Interviewer: The target is a carrier domain-containing protein from Actinomycetes: MSSDVTHTPVGAVTGGIAGEVTLADVLDVVGTILGIEDRVGTFDAATPLFGTLPELDSLAVLELLTALEDRFGITVEDDEVTGGLLETAGTLHEFVRARTR

The starting nanobody, numbered sequentially like the target, is: EVQLVESGGGLVQPGGSLTLSCAASGFTISGYVLAWYRQAPGKKRELVAGINSGGRTAYMDSVKGRFTISRDNAKNSVYLQMNSLRAEDTAVYYCATLLDEDGNAPDGPGKPLWGQGTLVTVSS

Predicted structure:
């Protein structure tokens, strides 16, 4: 057994992560950080985020990126923090997925 | 010209307190998110605390309950009250403005405005 498995990997490990993060996984974090868990179920890849979603100001951006780093084990460099990666739910998803491979 | 100037750093014993100040000039802070970052030797710069224009705050986990960020728009300043200091808090502390809703910083679009930093050393 690997040293960190107090839980079996069945279903708990990475449902839907066959080496990649899903849009739903990313939106779960968005909903939690912004306090809009009941709304993110209606979002799709085209849903605008920064500049349109009033809960997502520059401070919420930092909180969200920190949460994504922690959840998915990625590192976001200071110069990558732009409004562009948060333009839509889809652009955010692709950013995270590209760094989790 | 626009700038942020930090002050209040110094040498303090573990368990002690310091208040950092950051004065803005050349622009008004009222519409911006302000943040404190720190950089310890050999480590990446990390977000310590932030405060948005409406006063909502966020903190990194290791400083929650010990540090308090505040802003005073009338004095055009942002502060970091640091209590119960630990050796791990030793770093150069930087004040920064983040982008507004339009993607602008006080000195132009696209990049945060940074101060020059103030050194905090926690050591017996």
């Amino acid at each position: 057994m690997s040293s960190d498995v107090t839980h079996t990997p069945v279903g708990a490990v990475t449902g839907g992560i066959a080496g990649e993060v899903t849009l739903a996984d990313v939106l779960d974090v968005v909903g939690t950080i912004l306090g809009i868990e009941d709304r993110v179920g209606t979002f799709d890849a085209a849903t605008p985020l920064f500049g349109t979603l009033p809960e997502l100001d520059s401070l919420a951006v930092l909180e969200l990126l920190t949460a994504l780093e922690d959840r998915f084990g990625i590192t976001v460099e200071d110069d990558e923090v732009t409004g562009g990666l948060l333009e839509t739910a889809g652009t955010l998803h692709e950013f995270v997925r590209a760094r989790t491979r | 010209e626009v700038q942020l100037v930090e002050s209040g750093g110094g040498l303090v014993q573990p368990g002690g307190s310091l208040t950092l100040s950051c004065a803005a000039s050349g622009f008004t802070i009222s519409g911006y998110v302000l943040a404190w970052y720190r950089q310890a030797p050999g480590k990446k710069r990390e977000l310590v605390a932030g405060i948005n224009s409406g006063g909502r705050t966020a903190y990194m986990d290791s400083v929650k309950g010990r540090f308090t960020i505040s802003r005073d728009n009338a004095k055009n300043s942002v502060y970091l009250q640091m209590n119960s200091l630990r050796a791990e808090d030793t770093a150069v502390y930087y004040c920064a403005t983040l982008l507004d809703e339009d993607g602008n910083a006080p000195d132009g679009p696209g990049k945060p405005l940074w101060g020059q930093g103030t050194l905090v050393t926690v050591s017996s």

Designer: All structures and binding outcomes here are computed predictions, with no experimental measurement behind them.

Interviewer: How does the first design, L99R in the binder's CDR3, fare?

Designer: It comes out behind the starting design in the prediction. L99 makes a backbone hydrogen bond to target S58, while the arginine variant cannot be placed reliably on the target. Arginine has the same backbone atoms, so that bond alone does not explain the result.

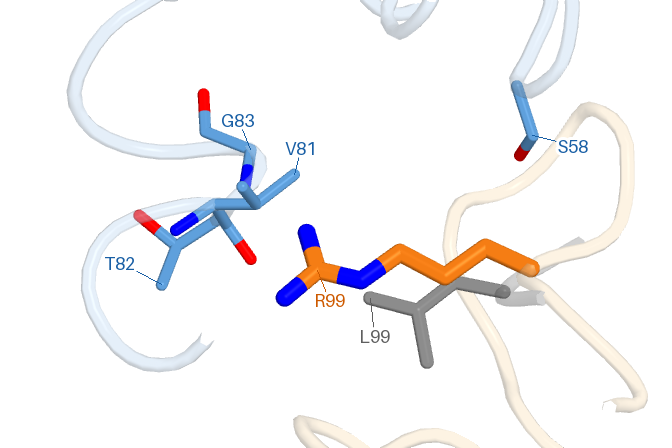
L99R laid onto the earlier pose near target S58, V81, T82 and G83, with the old side chain gray, the new one orange and target residues blue. Dashes in these pictures mark polar contacts in a single prediction; a bond that most other predictions lack is treated as absent in the text.

Interviewer: What about R56K, in CDR2?

Designer: Predicted affinity decreases. R56 forms salt bridges with target D57 and E63 and rests against target L59. With lysine, the binding geometry is uncertain. The positive charge is preserved, so arginine's longer reach and broad guanidinium group may be what matters.

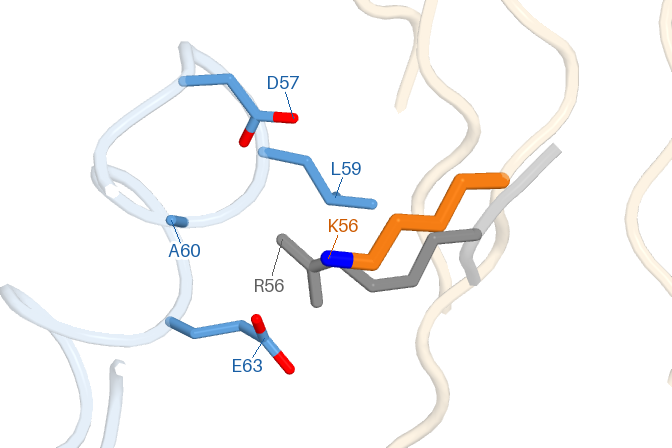
R56K with target D57, L59, A60 and E63.

Interviewer: And G50S+I51L, at the start of CDR2?

Designer: That pair is computed to be strongly unfavorable. Both original residues only graze target L59, and the variant has no dependable placement. Serine adds a side chain and leucine moves a branch point, but I cannot separate their effects.

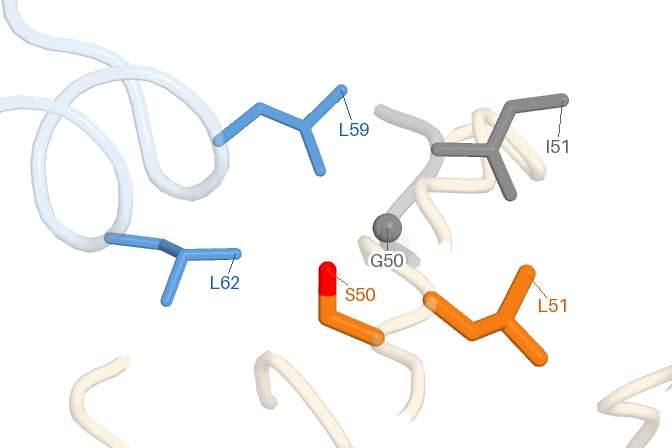
G50S+I51L with target L59 and L62.

Interviewer: What does N52L do in the same loop?

Designer: It is expected to reduce affinity. N52 hydrogen-bonds to target D57 and lies against target L59. The new contacts are unresolved, but a leucine side chain cannot donate that bond, and it probably makes a poor neighbor for a carboxylate.

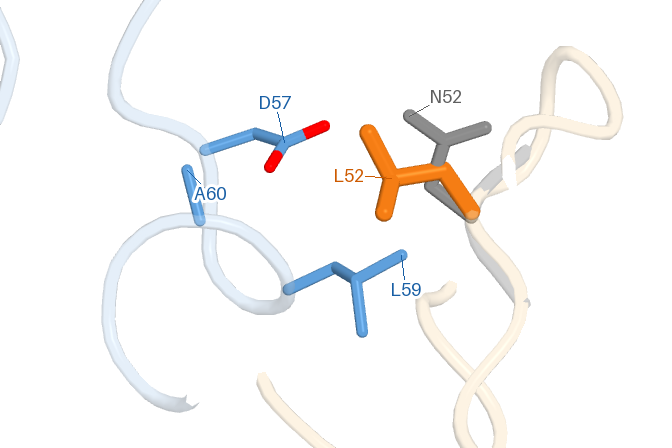
N52L laid onto the earlier pose, with target D57, L59 and A60.

Interviewer: How does G50R compare with the incumbent?

Designer: It is far inferior by the score. The binder's glycine just brushes target L59, and with arginine no convincing complex emerges. A long, charged side chain may have no room beside that hydrophobic residue.

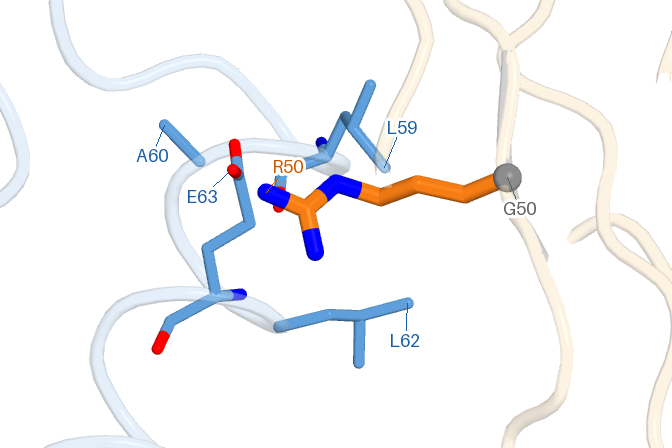
G50R laid onto the earlier pose, with target L59, A60, L62 and E63.

Interviewer: Next is R56N+A58V, both in CDR2.

Designer: The prediction puts it behind. Binder R56 pairs with target D57 and E63, while binder A58 sits against target L59 and E63. Short, neutral asparagine cannot replace those salt bridges, though the variant's placement is too uncertain to show what either change does.

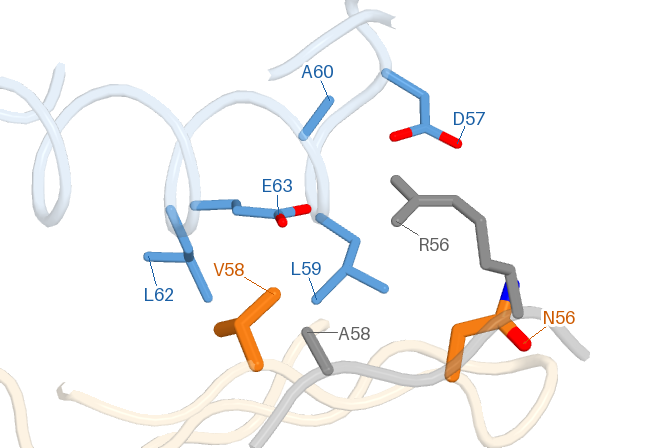
R56N+A58V with target D57, L59, A60, L62 and E63.

Interviewer: What happens with G50Y+L98D, spanning CDR2 and CDR3?

Designer: Modelled affinity decreases. Binder L98 lies against target S58 and L62, and binder G50 skims target L59. The variant gives no trustworthy arrangement. Tyrosine could crowd the interface, and aspartate could put a charge against a nonpolar surface, so either might be responsible.

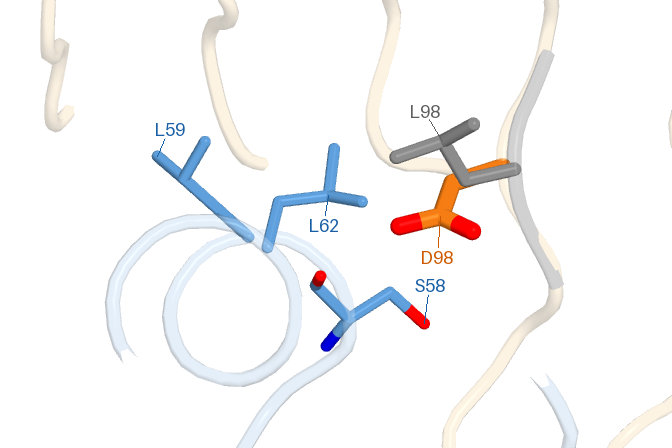
L98D laid onto the earlier pose, with target S58, L59 and L62.

Interviewer: And L99I+P109L, both in CDR3?

Designer: This design comes out far ahead in the prediction and becomes the incumbent, carrying both changes forward. Where L99 offered a backbone hydrogen bond to target S58, I99 nestles against target S58, V61, L62 and V81. Binder position 109 has no consistent target contact before or after.

The nanobody also shifts. Its K44 trades a salt bridge with target E77 for a hydrogen bond to the backbone of target I74, its L47 meets target T66, and its E101 hydrogen-bonds to target S58. Binder N52 and L98 lose their packing against target L59 and S58, respectively. Isoleucine's branching may suit the hydrophobic patch, or removing proline may let the loop settle differently, so neither change gets sole credit.

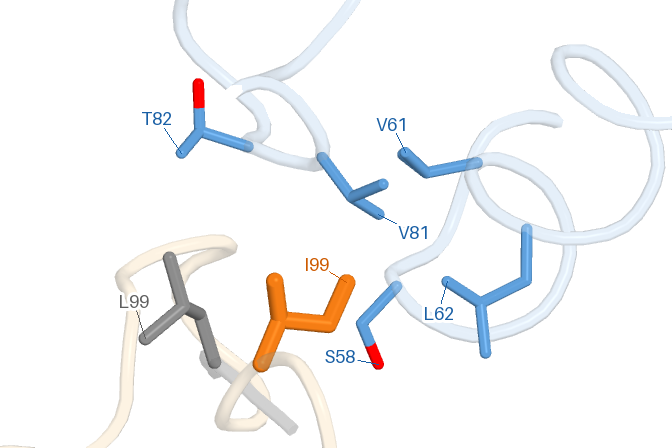
L99I with target S58, V61, L62, V81 and T82.

Interviewer: On that background, what does D102W+G103R do in CDR3?

Designer: Predicted affinity decreases sharply. D102 only brushed target F50, and W102 now leans on target V61. However, G103 had a backbone-to-backbone hydrogen bond with target G83, and R103 finds no lasting partner. The binder moves, its K44 loses the bond to target I74, and its I99 leaves target S58 and V61. The tryptophan contact apparently cannot offset those losses.

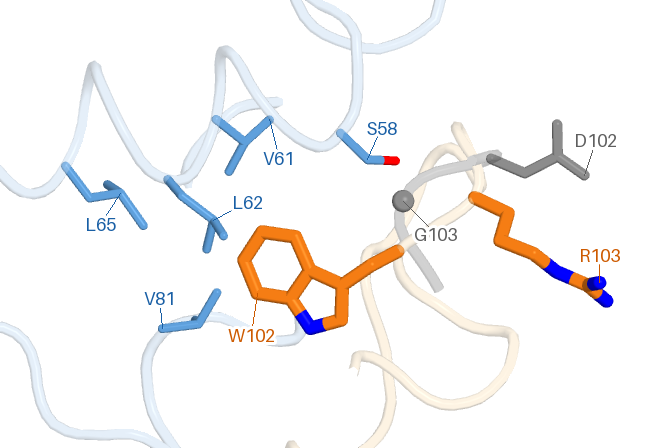
D102W+G103R with target S58, V61, L62, L65 and V81, the old binder laid onto the new pose.

Interviewer: What about G50L, in CDR2?

Designer: It is computed to be highly unfavorable. Glycine's glancing contact with target L59 gives way to an unresolved binding mode. Leucine should be chemically compatible with that neighbor, so, taken with the serine, arginine and tyrosine designs, this suggests a lack of space or a backbone that needs glycine.

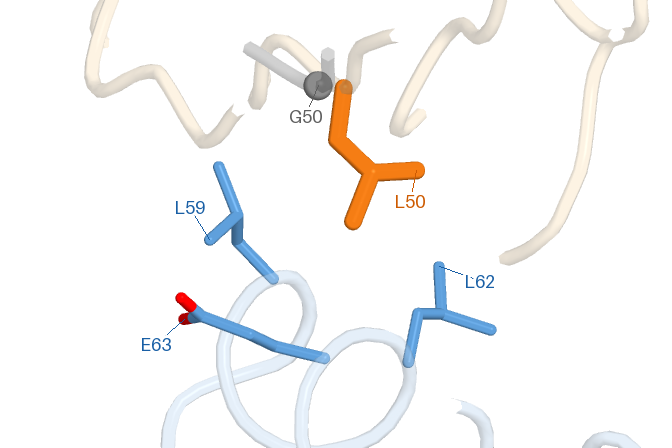
G50L with target L59, L62 and E63.

Interviewer: How does R56N+A58V fare on the present incumbent?

Designer: It lands far behind in the prediction. V58 keeps alanine's contacts with target L59 and E63. N56, however, loses arginine's salt bridges to target D57 and E63 and scarcely reaches L59, which points toward binder position 56 as the cause.

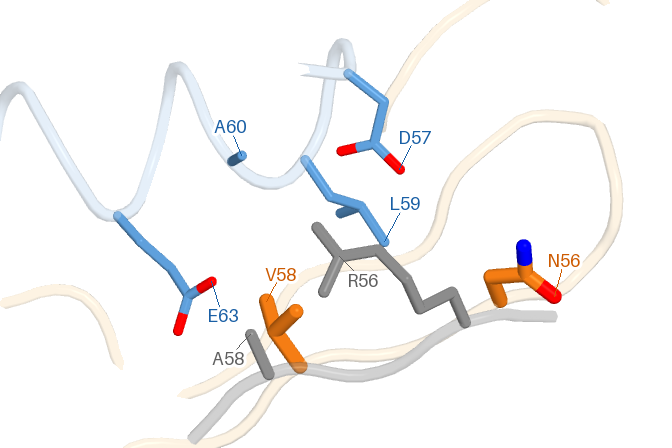
R56N+A58V with target D57, L59, A60 and E63.

Interviewer: And R56N alone?

Designer: It is expected to reduce affinity greatly. Again the salt bridges to target D57 and E63 disappear, and contact with target L59 becomes marginal. The asparagine change is therefore enough for a large penalty without valine. Arginine seems to supply both a charged tip for the acids and a nonpolar stem for the leucine.

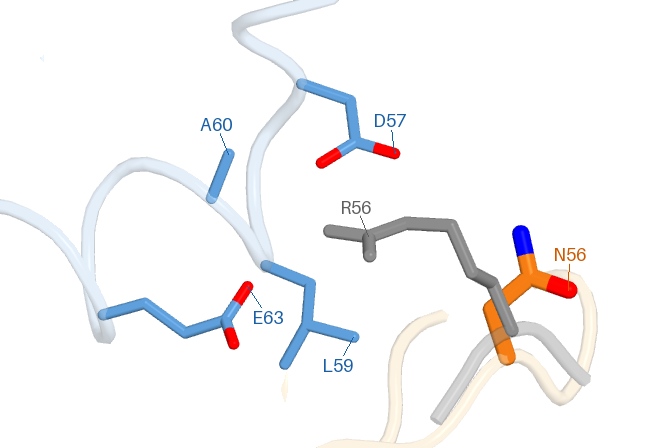
R56N with target D57, L59, A60 and E63.

Interviewer: What if it comes with a CDR3 change, as R56N+K111R?

Designer: By the score, that is much inferior. Binder K111 has no persistent target contact in the incumbent, and the variant cannot be positioned with confidence. An arginine at 111 evidently does not make up for removing the one that engages target D57, L59 and E63.

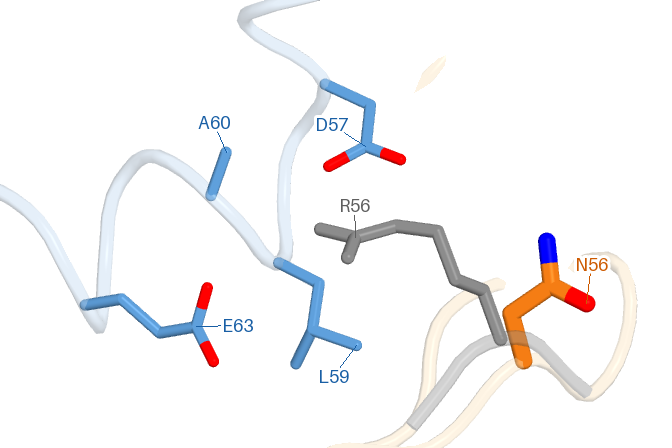
R56N beside target D57, L59, A60 and E63.

Interviewer: What does P112F do, near the end of CDR3?

Designer: Predicted affinity increases greatly, and this design becomes the incumbent. Proline rested only against target D78. Phenylalanine keeps that contact, extends to target L62 and V81, and forms a backbone-to-backbone hydrogen bond with D78. Its ring plausibly covers the hydrophobic patch, and unlike proline it has a backbone NH available for bonding.

Other CDR3 contacts change too. Binder D107 gains a hydrogen bond to target S58 as binder E101 loses its own. Binder L109 settles against target F50 and V61, while binder I99 withdraws from target S58 and V61. Some of the benefit may come from this rearrangement.

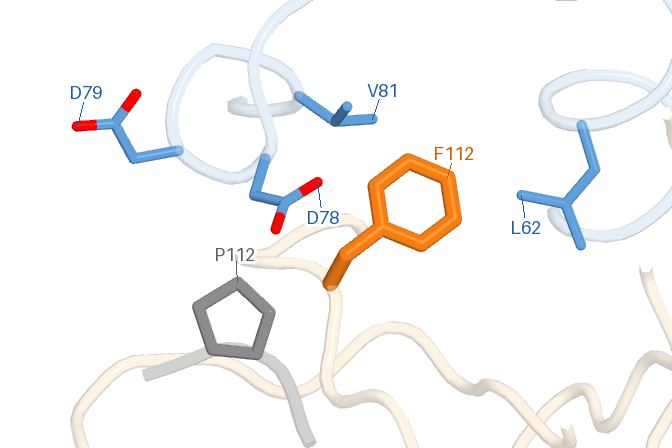
P112F with target L62, D78, D79 and V81.

Interviewer: And F112K at that same position?

Designer: The change is computed to be unfavorable. Lysine retains the backbone bond and packing with target D78 but loses target L62 and V81. Binder I99 takes up target F50, S58 and V61, while binder D107 and L109 give up their contacts with them. The backbone bond alone seems insufficient to match phenylalanine.

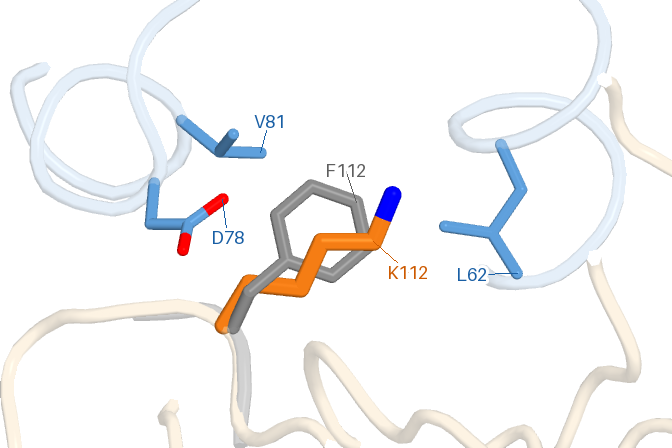
F112K with target L62, D78 and V81.

Interviewer: How about G108K+L109D, also in CDR3?

Designer: It comes out behind the incumbent in the prediction. G108 lightly touched target F50 and S58, whereas K108 has no stable contact. L109 covered target F50, V61 and V81, whereas D109 merely grazes target D79.

The binder shifts, so its I99 regains target S58 and V61 and its E101 bonds to the backbone of S58. Its L47, D107 and F112 lose target E63, S58 and L62, respectively. Aspartate is probably ill suited to the hydrophobic patch, although replacing the flexible glycine could also contribute.

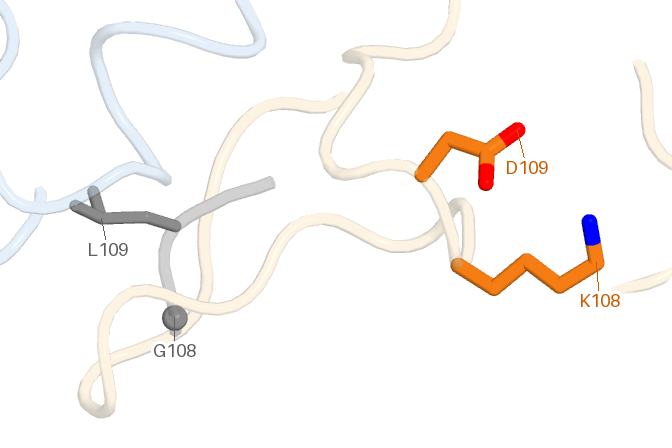
G108K+L109D with the old binder laid onto the new pose and no target residue near enough to draw.

Interviewer: What is the result for K111R+F112I, further along that loop?

Designer: Expected affinity decreases. R111 keeps lysine's contact with target D79 and adds target D78. I112 preserves the backbone bond to D78 and packing with target D78 and V81, but misses target L62. Binder D107 loses target S58, binder L109 loses target F50 and V61, and binder I99 picks up F50 and S58. Binder E101 also approaches target D57, a potentially repulsive pairing. As with lysine at 112, the missing ring may matter, but this pair does not isolate it.

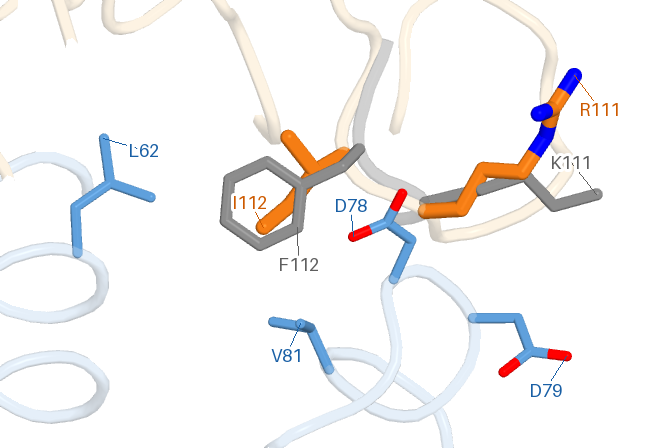
K111R+F112I with target L62, D78, D79 and V81.

Interviewer: And N52Y+R56A, in CDR2?

Designer: That design is far inferior by the score. In the incumbent, N52 hydrogen-bonds to target D57, while R56 forms a salt bridge with it and lies against target L59. No reliable complex is predicted for the variant. Replacing both partners of D57 is a likely cause, and tyrosine's bulk may add to it.

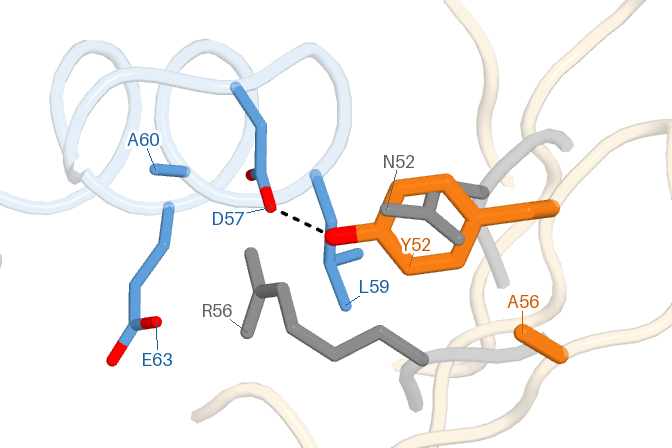
N52Y+R56A with target D57, L59, A60 and E63.

Interviewer: Which design is best overall?

Designer: The one carrying L99I+P109L+P112F comes out far ahead of the start in the prediction, with a confidently modelled interface. Its sequence is: EVQLVESGGGLVQPGGSLTLSCAASGFTISGYVLAWYRQAPGKKRELVAGINSGGRTAYMDSVKGRFTISRDNAKNSVYLQMNSLRAEDTAVYYCATLIDEDGNAPDGLGKFLWGQGTLVTVSS

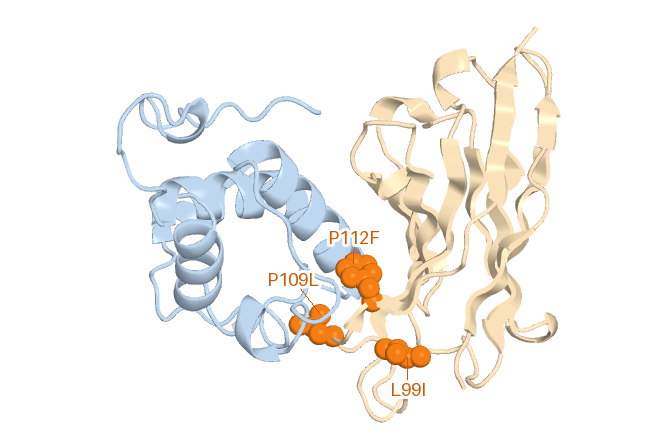
The whole final complex, with the target pale blue, the binder pale orange and side chains that differ from the start as orange spheres.

Interviewer: What does this target want from a binder?

Designer: The predictions favor hydrophobic coverage of target F50, V61, L62 and V81, supplied by binder L98, L109 and F112. At 112, the preferred residue offers both an aromatic ring that reaches target L62 and a backbone that bonds to target D78. Binder V33, L47 and A58 extend the packing around target L59, L62, E63 and T66.

Around that patch, they favor matched polar partners, especially binder R56 and N52 for target D57. In the final model, binder D107 also bonds to target S58, framework K44 and W114 engage target D70 and D78, and binder K111 rests against target D79, though the value of those contacts is not isolated.

The predictions also favor keeping glycine at binder position 50. They argue against replacing R56, even with lysine, and against putting leucine at 52, arginine at 99 or lysine at 112. Less directly, because the evidence comes from paired changes, they discourage acids at binder positions 98 and 109 and bulky replacements for the CDR3 glycines at 103 and 108.